# Changes to a nanobody against a Clostridiales protein-tyrosine-phosphatase

The target was a protein-tyrosine-phosphatase from a Clostridiales bacterium.

Target sequence: MVKVMFVCHGNICRSPMAEYIFSHLVAQKGVQDRILISSSAVSREEIGNDVYPPAKRELKEHGVPCPPRAARRITPREIEEYDYILCMDASNLRYLAAISPLATGKAALFGEYGLQGKEIEDPWYSGRFSRVFDEILLCCQNFLIVLEQKGVFN

Starting nanobody, numbered sequentially along the chain: QVKLEESGGGLVQAGGSLRLSCAASERTFRIDAMAWFRQAPGAEREFVAVIRWSDGTTYYADSVKGRFTISRDNAKVTVYLQMNNLKREDTAVYFCAVIRKKYIPGGSQPEYYWGQGTQVTVSS

Backbone model:
């Protein structure tokens, strides 16, 4: 079973959007039992909070399920155990390396999967939730193809 | 309550540079981020750049990435926007904003405090 962790700064916007979009795509392919999908923060700023309401609204408008959950911080054990650790921006990578040196050789920018390595901005500051949704969806679609090509779901 | 004093705007030829400044007047006012937005005639206000106050992390709109740089002076509570290789499409009123986290049941949300804006006009 492959384990995928989406990571952003606070775990209330970008990483839960990625978790739920990717979970939706995986369920549509009927392979949800072959993969574990999670999301977490690198900071403690939002621990305990649900998905930020504008991000939740964006998911709903696109028909993506968004069940209630609480923001949480990634642990050093999770950095070791997860097969994919997918970050939204360079600051996420920097924070992860401070949490565990094992992150340096493992964690990657999610934008490598369809945005040519472009960072995915924090919509909490920019207000551009639709743009961020579209970027995350593209990356999720491309990442799913990569996992299929690797035989993850076989 | 917080007052924002923007400066540095003006008229500049395409390809030129300008540096905007914005100072916040309240020393005890908690700041979570400072940002620049802009509004061209007949358009909606759009995001340009932000700097998170705690760690200096920056984000830019795609249209300005590589040409504009946001920076800060923590002691002066001042944010700057260095604008290089200016284009006619950059003509707008540029607004400084202070962003604070406002905690509400179930999370946090940004609370914006706006400056009055400074005109940037890029000719030819």
């Amino acid at each position: 079973m492959v384990k995928v962790m989406f990571v952003c700064h606070g775990n209330i916007c970008r990483s839960p959007m990625a978790e739920y979009i990717f979970s939706h795509l995986v369920a549509q392919k009927g392979v949800q039992d072959r993969i574990l999908i999670s999301s977490s923060a690198v900071s403690r700023e939002e621990i305990g909070n649900d998905v930020y309401p504008p991000a939740k609204r964006e998911l709903k408008e696109h028909g993506v399920p968004c069940p209630p959950r609480a923001a949480r911080r990634i642990t050093p054990r999770e950095i070791e155990e997860y097969d994919y650790i997918l970050c939204m921006d360079a600051s996420n990578l920097r924070y992860l390396a401070a949490i565990s040196p094992l992150a340096t050789g493992k964690a990657a920018l999610f934008g490598e999967y369809g945005l040519q390595g472009k960072e995915i901005e924090d919509p909490w500051y920019s207000g551009r939730f639709s743009r961020v949704f579209d970027e995350i969806l593209l990356c999720c679609q491309n990442f799913l193809i990569v996992l299929e090509q690797k035989g993850v779901f076989n | 309550q917080v007052k924002l004093e923007e400066s540095g705007g003006g008229l500049v030829q395409a390809g030129g540079s300008l540096r905007l400044s914005c100072a916040a007047s309240e020393r005890t006012f908690r700041i979570d981020a400072m940002a620049w937005f802009r509004q061209a005639p007949g358009a909606e206000r759009e995001f340009v750049a932000v700097i998170r106050w705690s760690d200096g992390t920056t984000y830019y709109a795609d249209s300005v990435k590589g040409r504009f740089t946001i920076s800060r002076d923590n002691a002066k509570v001042t944010v700057y926007l260095q604008m290089n290789n200016l284009k006619r499409e950059d003509t707008a009123v540029y607004f400084c904003a202070v962003i604070r986290k406002k905690y509400i049941p179930g999370g946090s949300q940004p609370e914006y405090y706006w400056g009055q804006g400074t005109q940037v006009t890029v000719s030819s």

Nothing was measured in the laboratory; every structure and outcome was a computed prediction.

## Trial 1: glutamate in place of Asp55, serine in place of Thr57

With these CDR2 changes, predicted binding became far worse than for the parent, the best design so far. Glu55 touched the target's Tyr95 without the hydrogen bond that the shorter aspartate had made, and Ser57, lacking threonine's methyl group, only grazed the target's Ser91. Either loss may have loosened CDR2, and both changes were dropped.

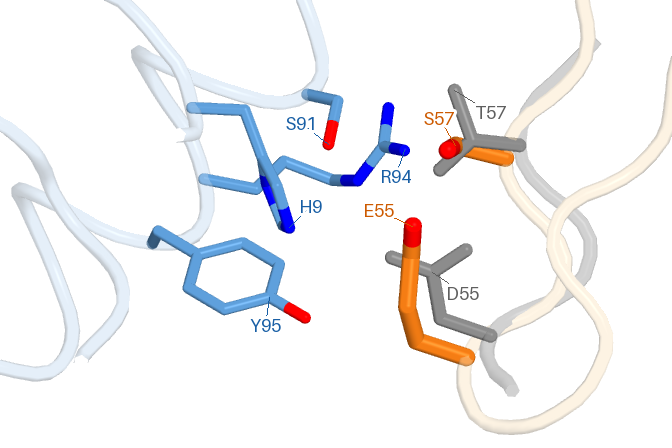
Glutamate in place of Asp55 and serine in place of Thr57 near the target's Ser91 and Tyr95, with old side chains gray, new ones orange and target residues blue. Throughout, dashed lines are the polar contacts of just the one model drawn; the discussion ignores those that don't recur across predictions.

## Trial 2: phenylalanine in place of Arg52, leucine in place of Arg100 and Gly107, valine in place of Pro110

This variant's predicted binding strength seemed far lower than the parent's, and it was discarded. It could not be placed reliably on the target, so no single change could be blamed. In the parent, Arg52 lay against the target's His9 and Tyr125, and Pro110 against its Tyr52 and Trp124. The other two positions were peripheral.

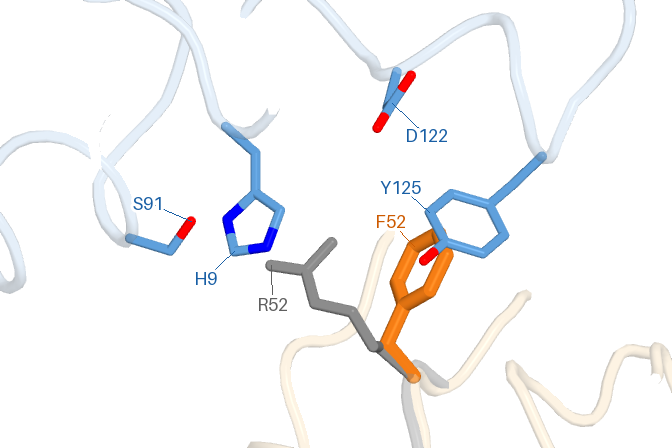
Phenylalanine in place of Arg52, overlaid on the parent's pose near the target's His9 and Tyr125.

## Trial 3: tyrosine in place of Gly107, asparagine in place of Ser108

Against the parent, this CDR3 pair likely tied on predicted binding and was not kept. Tyr107 reached the target's Tyr52 and Pro53, where glycine had only brushed Asn49. Asn108 retained serine's hydrogen bond to the target's Glu46, packed against that residue and added a backbone hydrogen bond to Trp124. The richer contacts did not explain the tie.

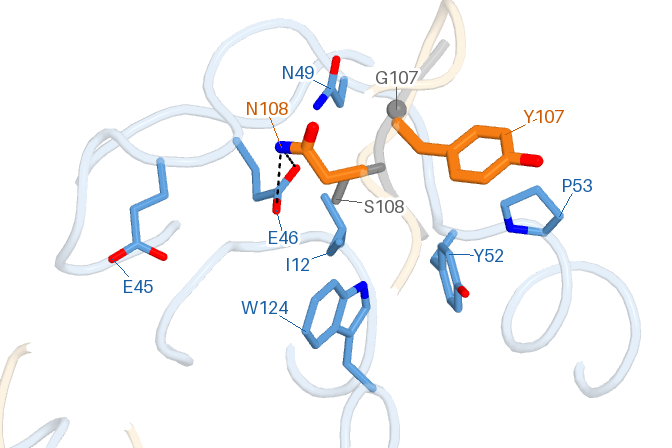
Tyrosine in place of Gly107 and asparagine in place of Ser108, near the target's Glu46, Tyr52, Pro53 and Trp124.

## Trial 4: leucine in place of Tyr59, methionine in place of Arg100, threonine in place of Ser108

When these changes were made, predicted binding stayed about level, and the parent was retained. Leu59 in CDR2 still touched the target's Glu121 and Asp122 but lost tyrosine's hydrogen bond to Asp89. Thr108 preserved the hydroxyl bond to the target's Glu46, and Met100 made no lasting contact. The bond to Asp89 appeared dispensable, although new contacts from the binder's Asp32 to the target's Trp124 and Tyr125 may have compensated.

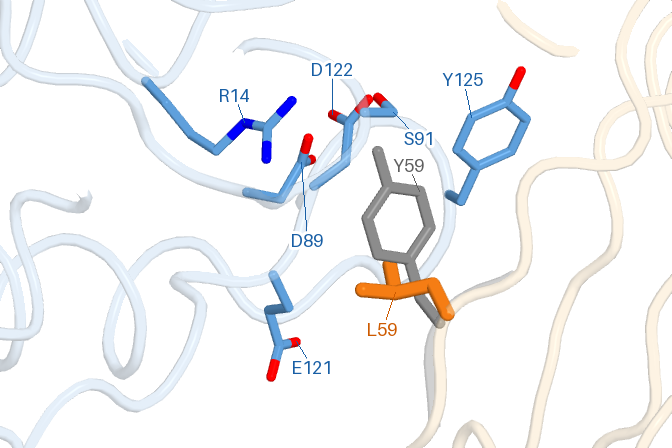
Leucine in place of Tyr59, near the target's Asp89, Glu121 and Asp122.

## Trial 5: aspartate in place of Tyr59, asparagine in place of Gly106, methionine in place of Pro110

Modelled binding for this variant seemed far weaker than for the parent, and it was dropped. No dependable pose emerged. Asp59 would have faced the target's acidic Asp89, Glu121 and Asp122, so repulsion was plausible, but losing the flexible glycine or rigid proline could also have reshaped CDR3.

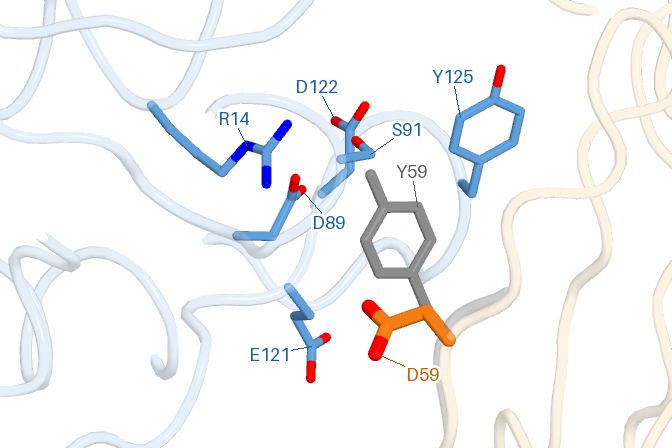
Aspartate in place of Tyr59, overlaid on the parent's pose near the target's Asp89, Glu121 and Asp122.

## Trial 6: serine in place of Arg30, asparagine in place of Ser108, isoleucine in place of Gln109

Against the parent, this set likely won on predicted binding and became the new parent. Asn108 again added packing on the target's Glu46 and a backbone hydrogen bond to Trp124. Ile109 offered the target's Tyr52 ring a nonpolar neighbor where glutamine had been, while position 30 in CDR1 stayed out of steady contact. Since Asn108 had also featured in a tie, it could not be credited alone.

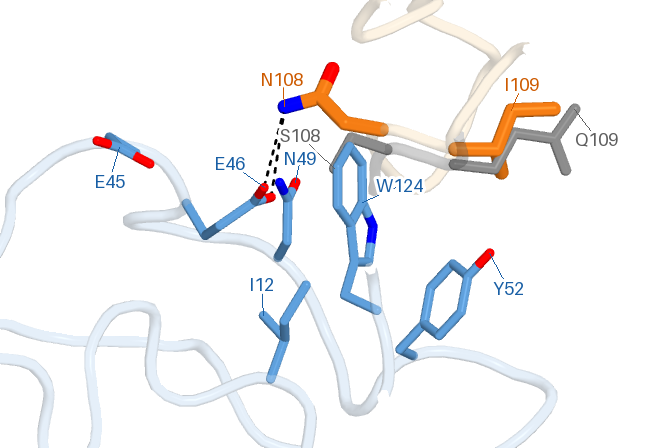
Asparagine in place of Ser108 and isoleucine in place of Gln109, near the target's Glu46, Tyr52 and Trp124.

## Trial 7: tyrosine in place of Gly107, histidine in place of Tyr112

With this CDR3 pair, predicted binding improved, and both changes were carried forward. Tyr107 rested on the target's Pro53, a favorable pairing of aromatic and proline rings that glycine could not offer. His112 made no steady contact, whereas tyrosine there had bonded to the backbone of the target's Tyr125 in the starting design. The new packing may have helped, though it was not tested alone.

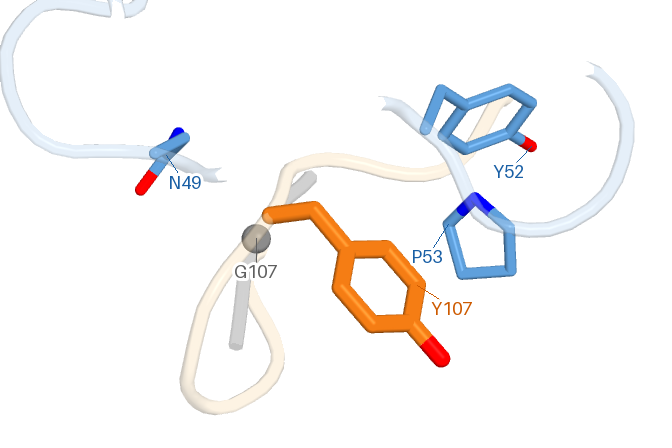
Tyrosine in place of Gly107, near the target's Asn49, Tyr52 and Pro53.

## Trial 8: glutamate in place of Asp55, methionine in place of Tyr59, asparagine in place of Lys101, serine in place of Asn108

This variant's predicted binding strength seemed far below the parent's, and it was discarded. Neutral Asn101 in CDR3 gave up lysine's salt bridges to the target's Glu45 and Glu46. Glu55 kept the hydrogen bond to the target's Tyr95 but brought negative charge near Glu45. Met59 lost the target's Asp89, and Ser108 no longer packed on Glu46. A poorer charge match with the acidic loop was a plausible cause.

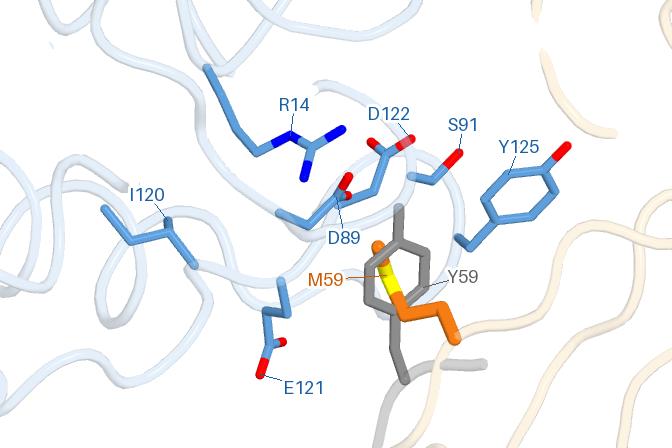
Methionine in place of Tyr59, near the target's Asp89, Glu121 and Asp122.

## Trial 9: serine in place of Gly106, aspartate in place of Tyr107

Against the parent, this CDR3 pair likely lost heavily on predicted binding and was dropped. Asp107 traded ring packing on the target's Pro53 for a backbone hydrogen bond to Asn49. Ser106, like glycine, only skimmed the target's Asn49 and Asp50. Lost packing, added charge near an acidic loop or a more restricted backbone could each have contributed.

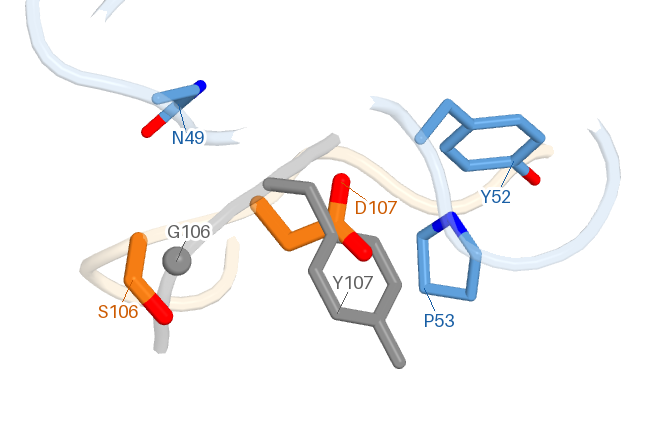
Serine in place of Gly106 and aspartate in place of Tyr107, near the target's Asn49, Tyr52 and Pro53.

## Trial 10: lysine in place of Tyr59, tryptophan in place of Pro110

When these changes were combined, predicted binding fell sharply, and the parent stood. The variant had no trustworthy pose. Lysine might have suited the acidic target residues around the binder's position 59, but bulky tryptophan may not have fitted where proline met the target's Tyr52 and Trp124.

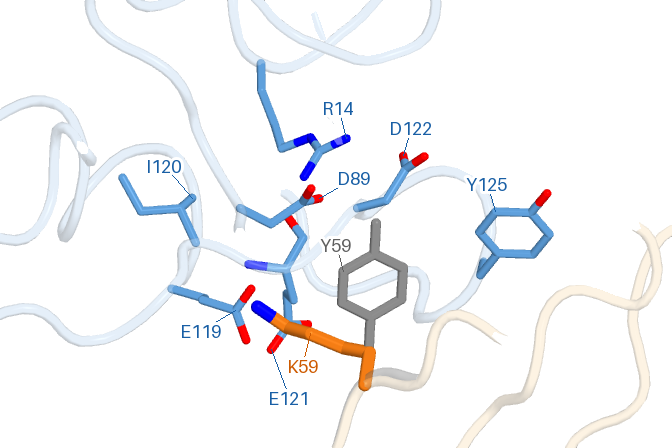
Lysine in place of Tyr59, overlaid on the parent's pose near the target's Asp89, Glu121 and Asp122.

## Trial 11: aspartate in place of Phe29, alanine in place of Pro110

Computed binding for this variant seemed weaker than for the parent, and it was not kept. Ala110 still touched the target's Trp124 but exchanged packing on Tyr52 for a backbone hydrogen bond, perhaps a poor substitute for proline's ring. Neither residue at position 29 held the target, though removing phenylalanine could have unsettled CDR1.

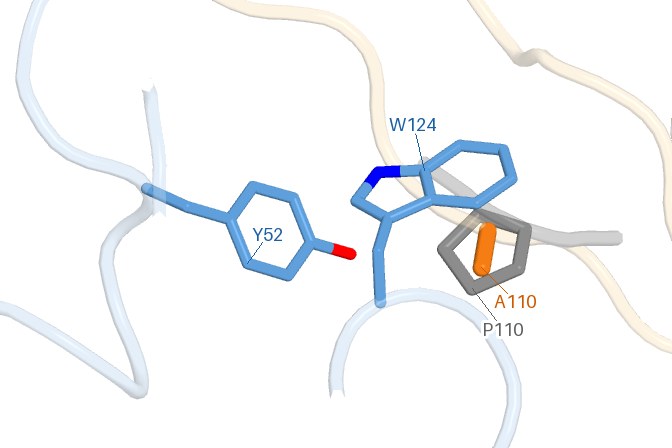
Alanine in place of Pro110, near the target's Tyr52 and Trp124.

## Trial 12: leucine in place of Ile99 and Ile109

Against the parent, these CDR3 changes likely lost on predicted binding and were dropped. Leu99 lay against the target's Tyr125 instead of Trp124, while Leu109 kept the contact with Tyr52. Since leucine and isoleucine are the same size, side-chain branching may have mattered.

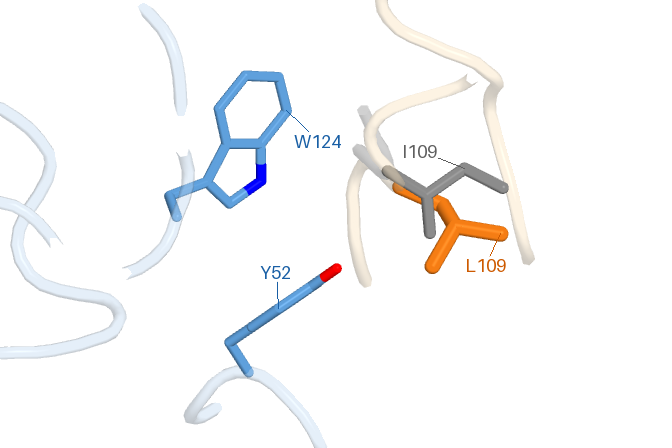
Leucine in place of Ile109, near the target's Tyr52 and Trp124.

## Trial 13: valine in place of Thr57, serine in place of Tyr59, valine in place of Ile99, glycine in place of Ile104

With this set, predicted binding improved, and the variant became the parent. Val57 kept threonine's shape and its contact with the target's Ser91. Ser59 largely withdrew from the target's acidic patch, Val99 only grazed Trp124 and Tyr125, and position 104 remained out of contact. Meanwhile, the binder's Asp32 settled against the target's Trp124 and hydrogen-bonded to Tyr125, despite nearing Glu45. Smaller side chains may have allowed better seating, but similar Asp32 contacts had accompanied a tie in trial 4.

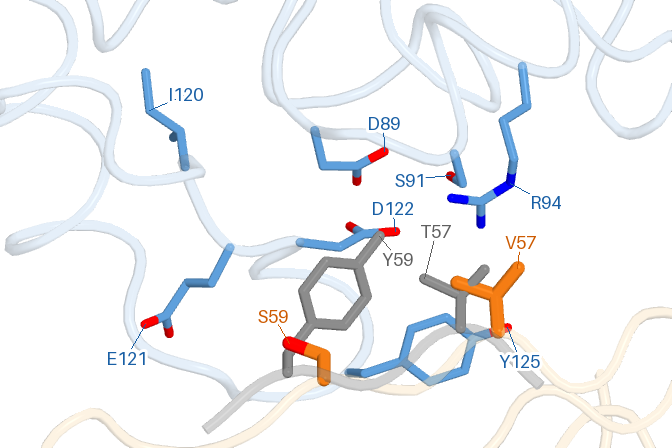
Valine in place of Thr57 and serine in place of Tyr59, near the target's Asp89, Ser91 and Glu121.

## Trial 14: leucine in place of Val50, lysine in place of Arg52

Predicted binding strength for this CDR2 variant seemed lower than the parent's, and it was discarded. Lys52 kept the hydrogen bond to the target's His9 but lost the packing provided by arginine, whose tip is broad and flat. Leu50 still met the target's Tyr125, while the binder's Asp32 left Trp124. Conserving charge and hydrophobicity was apparently not enough.

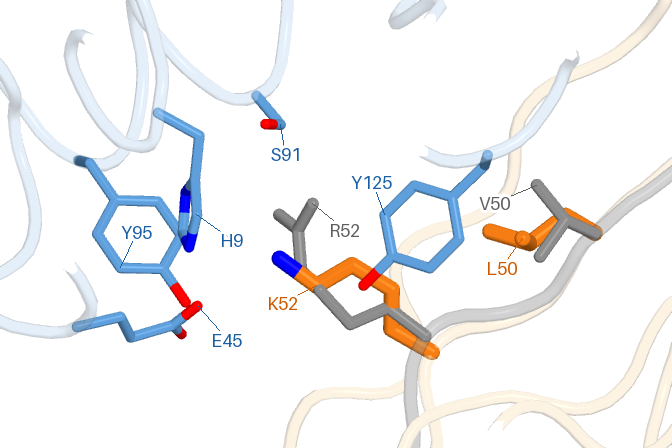
Leucine in place of Val50 and lysine in place of Arg52, near the target's His9 and Tyr125.

## Trial 15: glycine in place of Asn108, valine in place of Ile109

Against the parent, this pair likely lost on predicted binding and was not kept. Gly108 retained the backbone hydrogen bond to the target's Trp124 but had no side chain to engage Glu46. Val109, like isoleucine in this parent, only brushed the target's Tyr52 and Trp124, making the loss at Glu46 the likelier explanation.

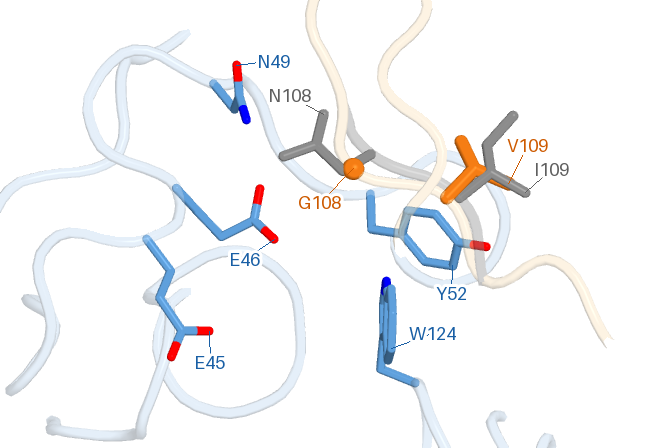
Glycine in place of Asn108 and valine in place of Ile109, near the target's Glu46, Tyr52 and Trp124.

## Trial 16: asparagine in place of Asp32, proline in place of Val57, leucine in place of Val99, glycine in place of Tyr107

With these changes, predicted binding became far worse, and the parent remained. No reliable pose was available to separate their effects. Together they altered all three CDRs, replacing the binder's partners for the target's Trp124, Tyr125, Ser91 and Pro53. Proline may also have distorted the CDR2 backbone.

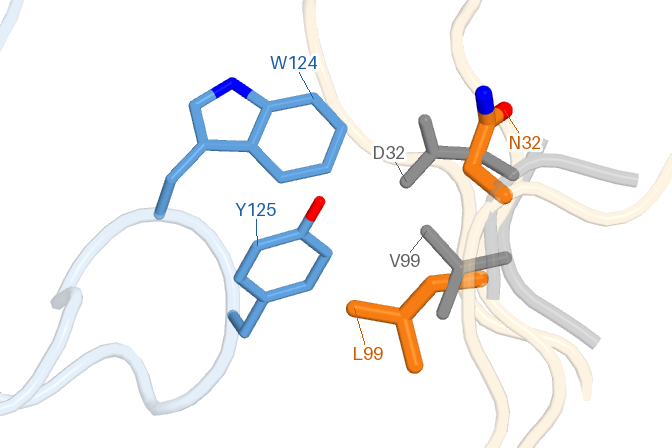
Asparagine in place of Asp32 and leucine in place of Val99, near the target's Trp124 and Tyr125.

## Trial 17: serine in place of Val57, glycine in place of Tyr107, alanine in place of Pro110

This variant's modelled binding seemed far weaker than the parent's, and it was dropped. Ser57 barely reached the target's Ser91, Gly107 lost Tyr52 and Pro53, and Ala110 again swapped packing on Tyr52 for a backbone hydrogen bond. The binder's Asp32 also lost the target's Tyr125. These smaller side chains probably removed useful packing.

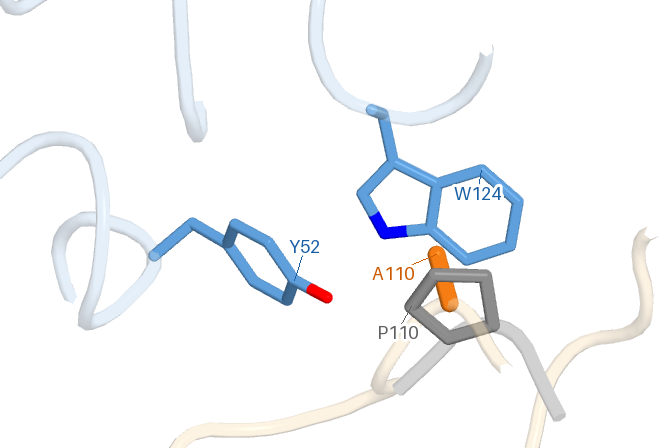
Alanine in place of Pro110, beside the target's Tyr52 and Trp124.

## Trial 18: leucine in place of Arg52, asparagine in place of Gly106, tyrosine in place of Ile109

Against the parent, this set likely lost by a wide margin on predicted binding and was discarded. Leu52, unable to donate a side-chain hydrogen bond, left the target's His9 and touched Tyr125. Asn106 lost glycine's backbone hydrogen bond to the target's Asp50, and the binder's Asp32 lost its hydrogen bond to Tyr125. Packing by Tyr109 on the target's Tyr52 apparently did not compensate.

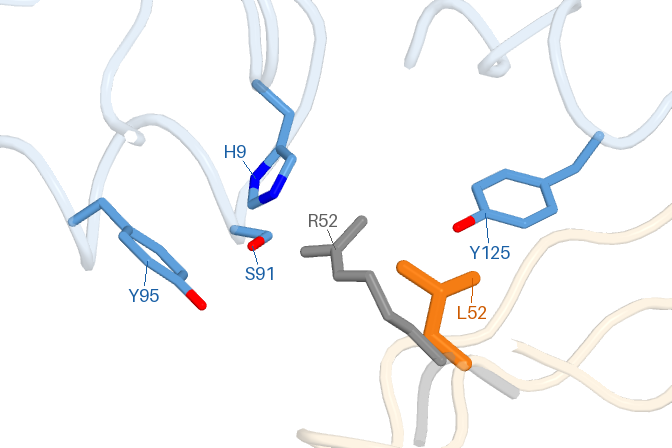
Leucine in place of Arg52, near the target's His9 and Tyr125.

## The final design

The best design came from trial 13 and carried the changes of trials 6, 7 and 13. Its predicted binding was far better than the starting nanobody's, and its interface was modelled with confidence.

Final sequence: QVKLEESGGGLVQAGGSLRLSCAASERTFSIDAMAWFRQAPGAEREFVAVIRWSDGVTSYADSVKGRFTISRDNAKVTVYLQMNNLKREDTAVYFCAVVRKKYGPGYNIPEHYWGQGTQVTVSS

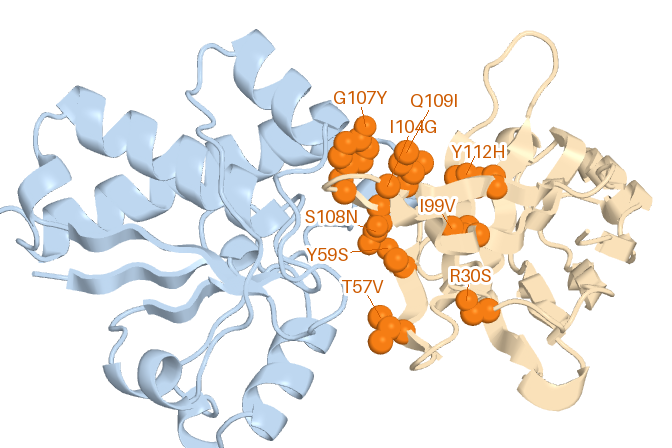
The final complex, with the target pale blue, the binder pale orange and side chains that differ from the start as orange spheres.

## What the predictions favored

The predictions favored a binder that surrounded the target's helical Trp124 and Tyr125 with compact side chains, here Asp32, Ala33, Val50 and Pro110, while framework Phe47 covered the target's Ser126. The target's Tyr52 and Pro53 were best met by rings, the binder's Pro110 and Tyr107. Its acidic loop suited a positive charge at binder position 101, a hydrogen-bonding side chain such as asparagine at 108 and glycine at 106.

In CDR2, the predictions favored arginine at 52 against the target's His9, aspartate at 55 for Tyr95 and a branched side chain at 57 against Ser91. Position 59 did not need a large residue. Framework Asp62 paired with the target's Lys118 and Arg131 but was never varied.

Every variant that replaced the binder's Arg52, Asp55, Lys101, Gly106 or Pro110 had poorer predicted binding, as did those with serine at 57, leucine at 99 or a charge at 59. These were the changes to avoid, although each was tested only alongside others.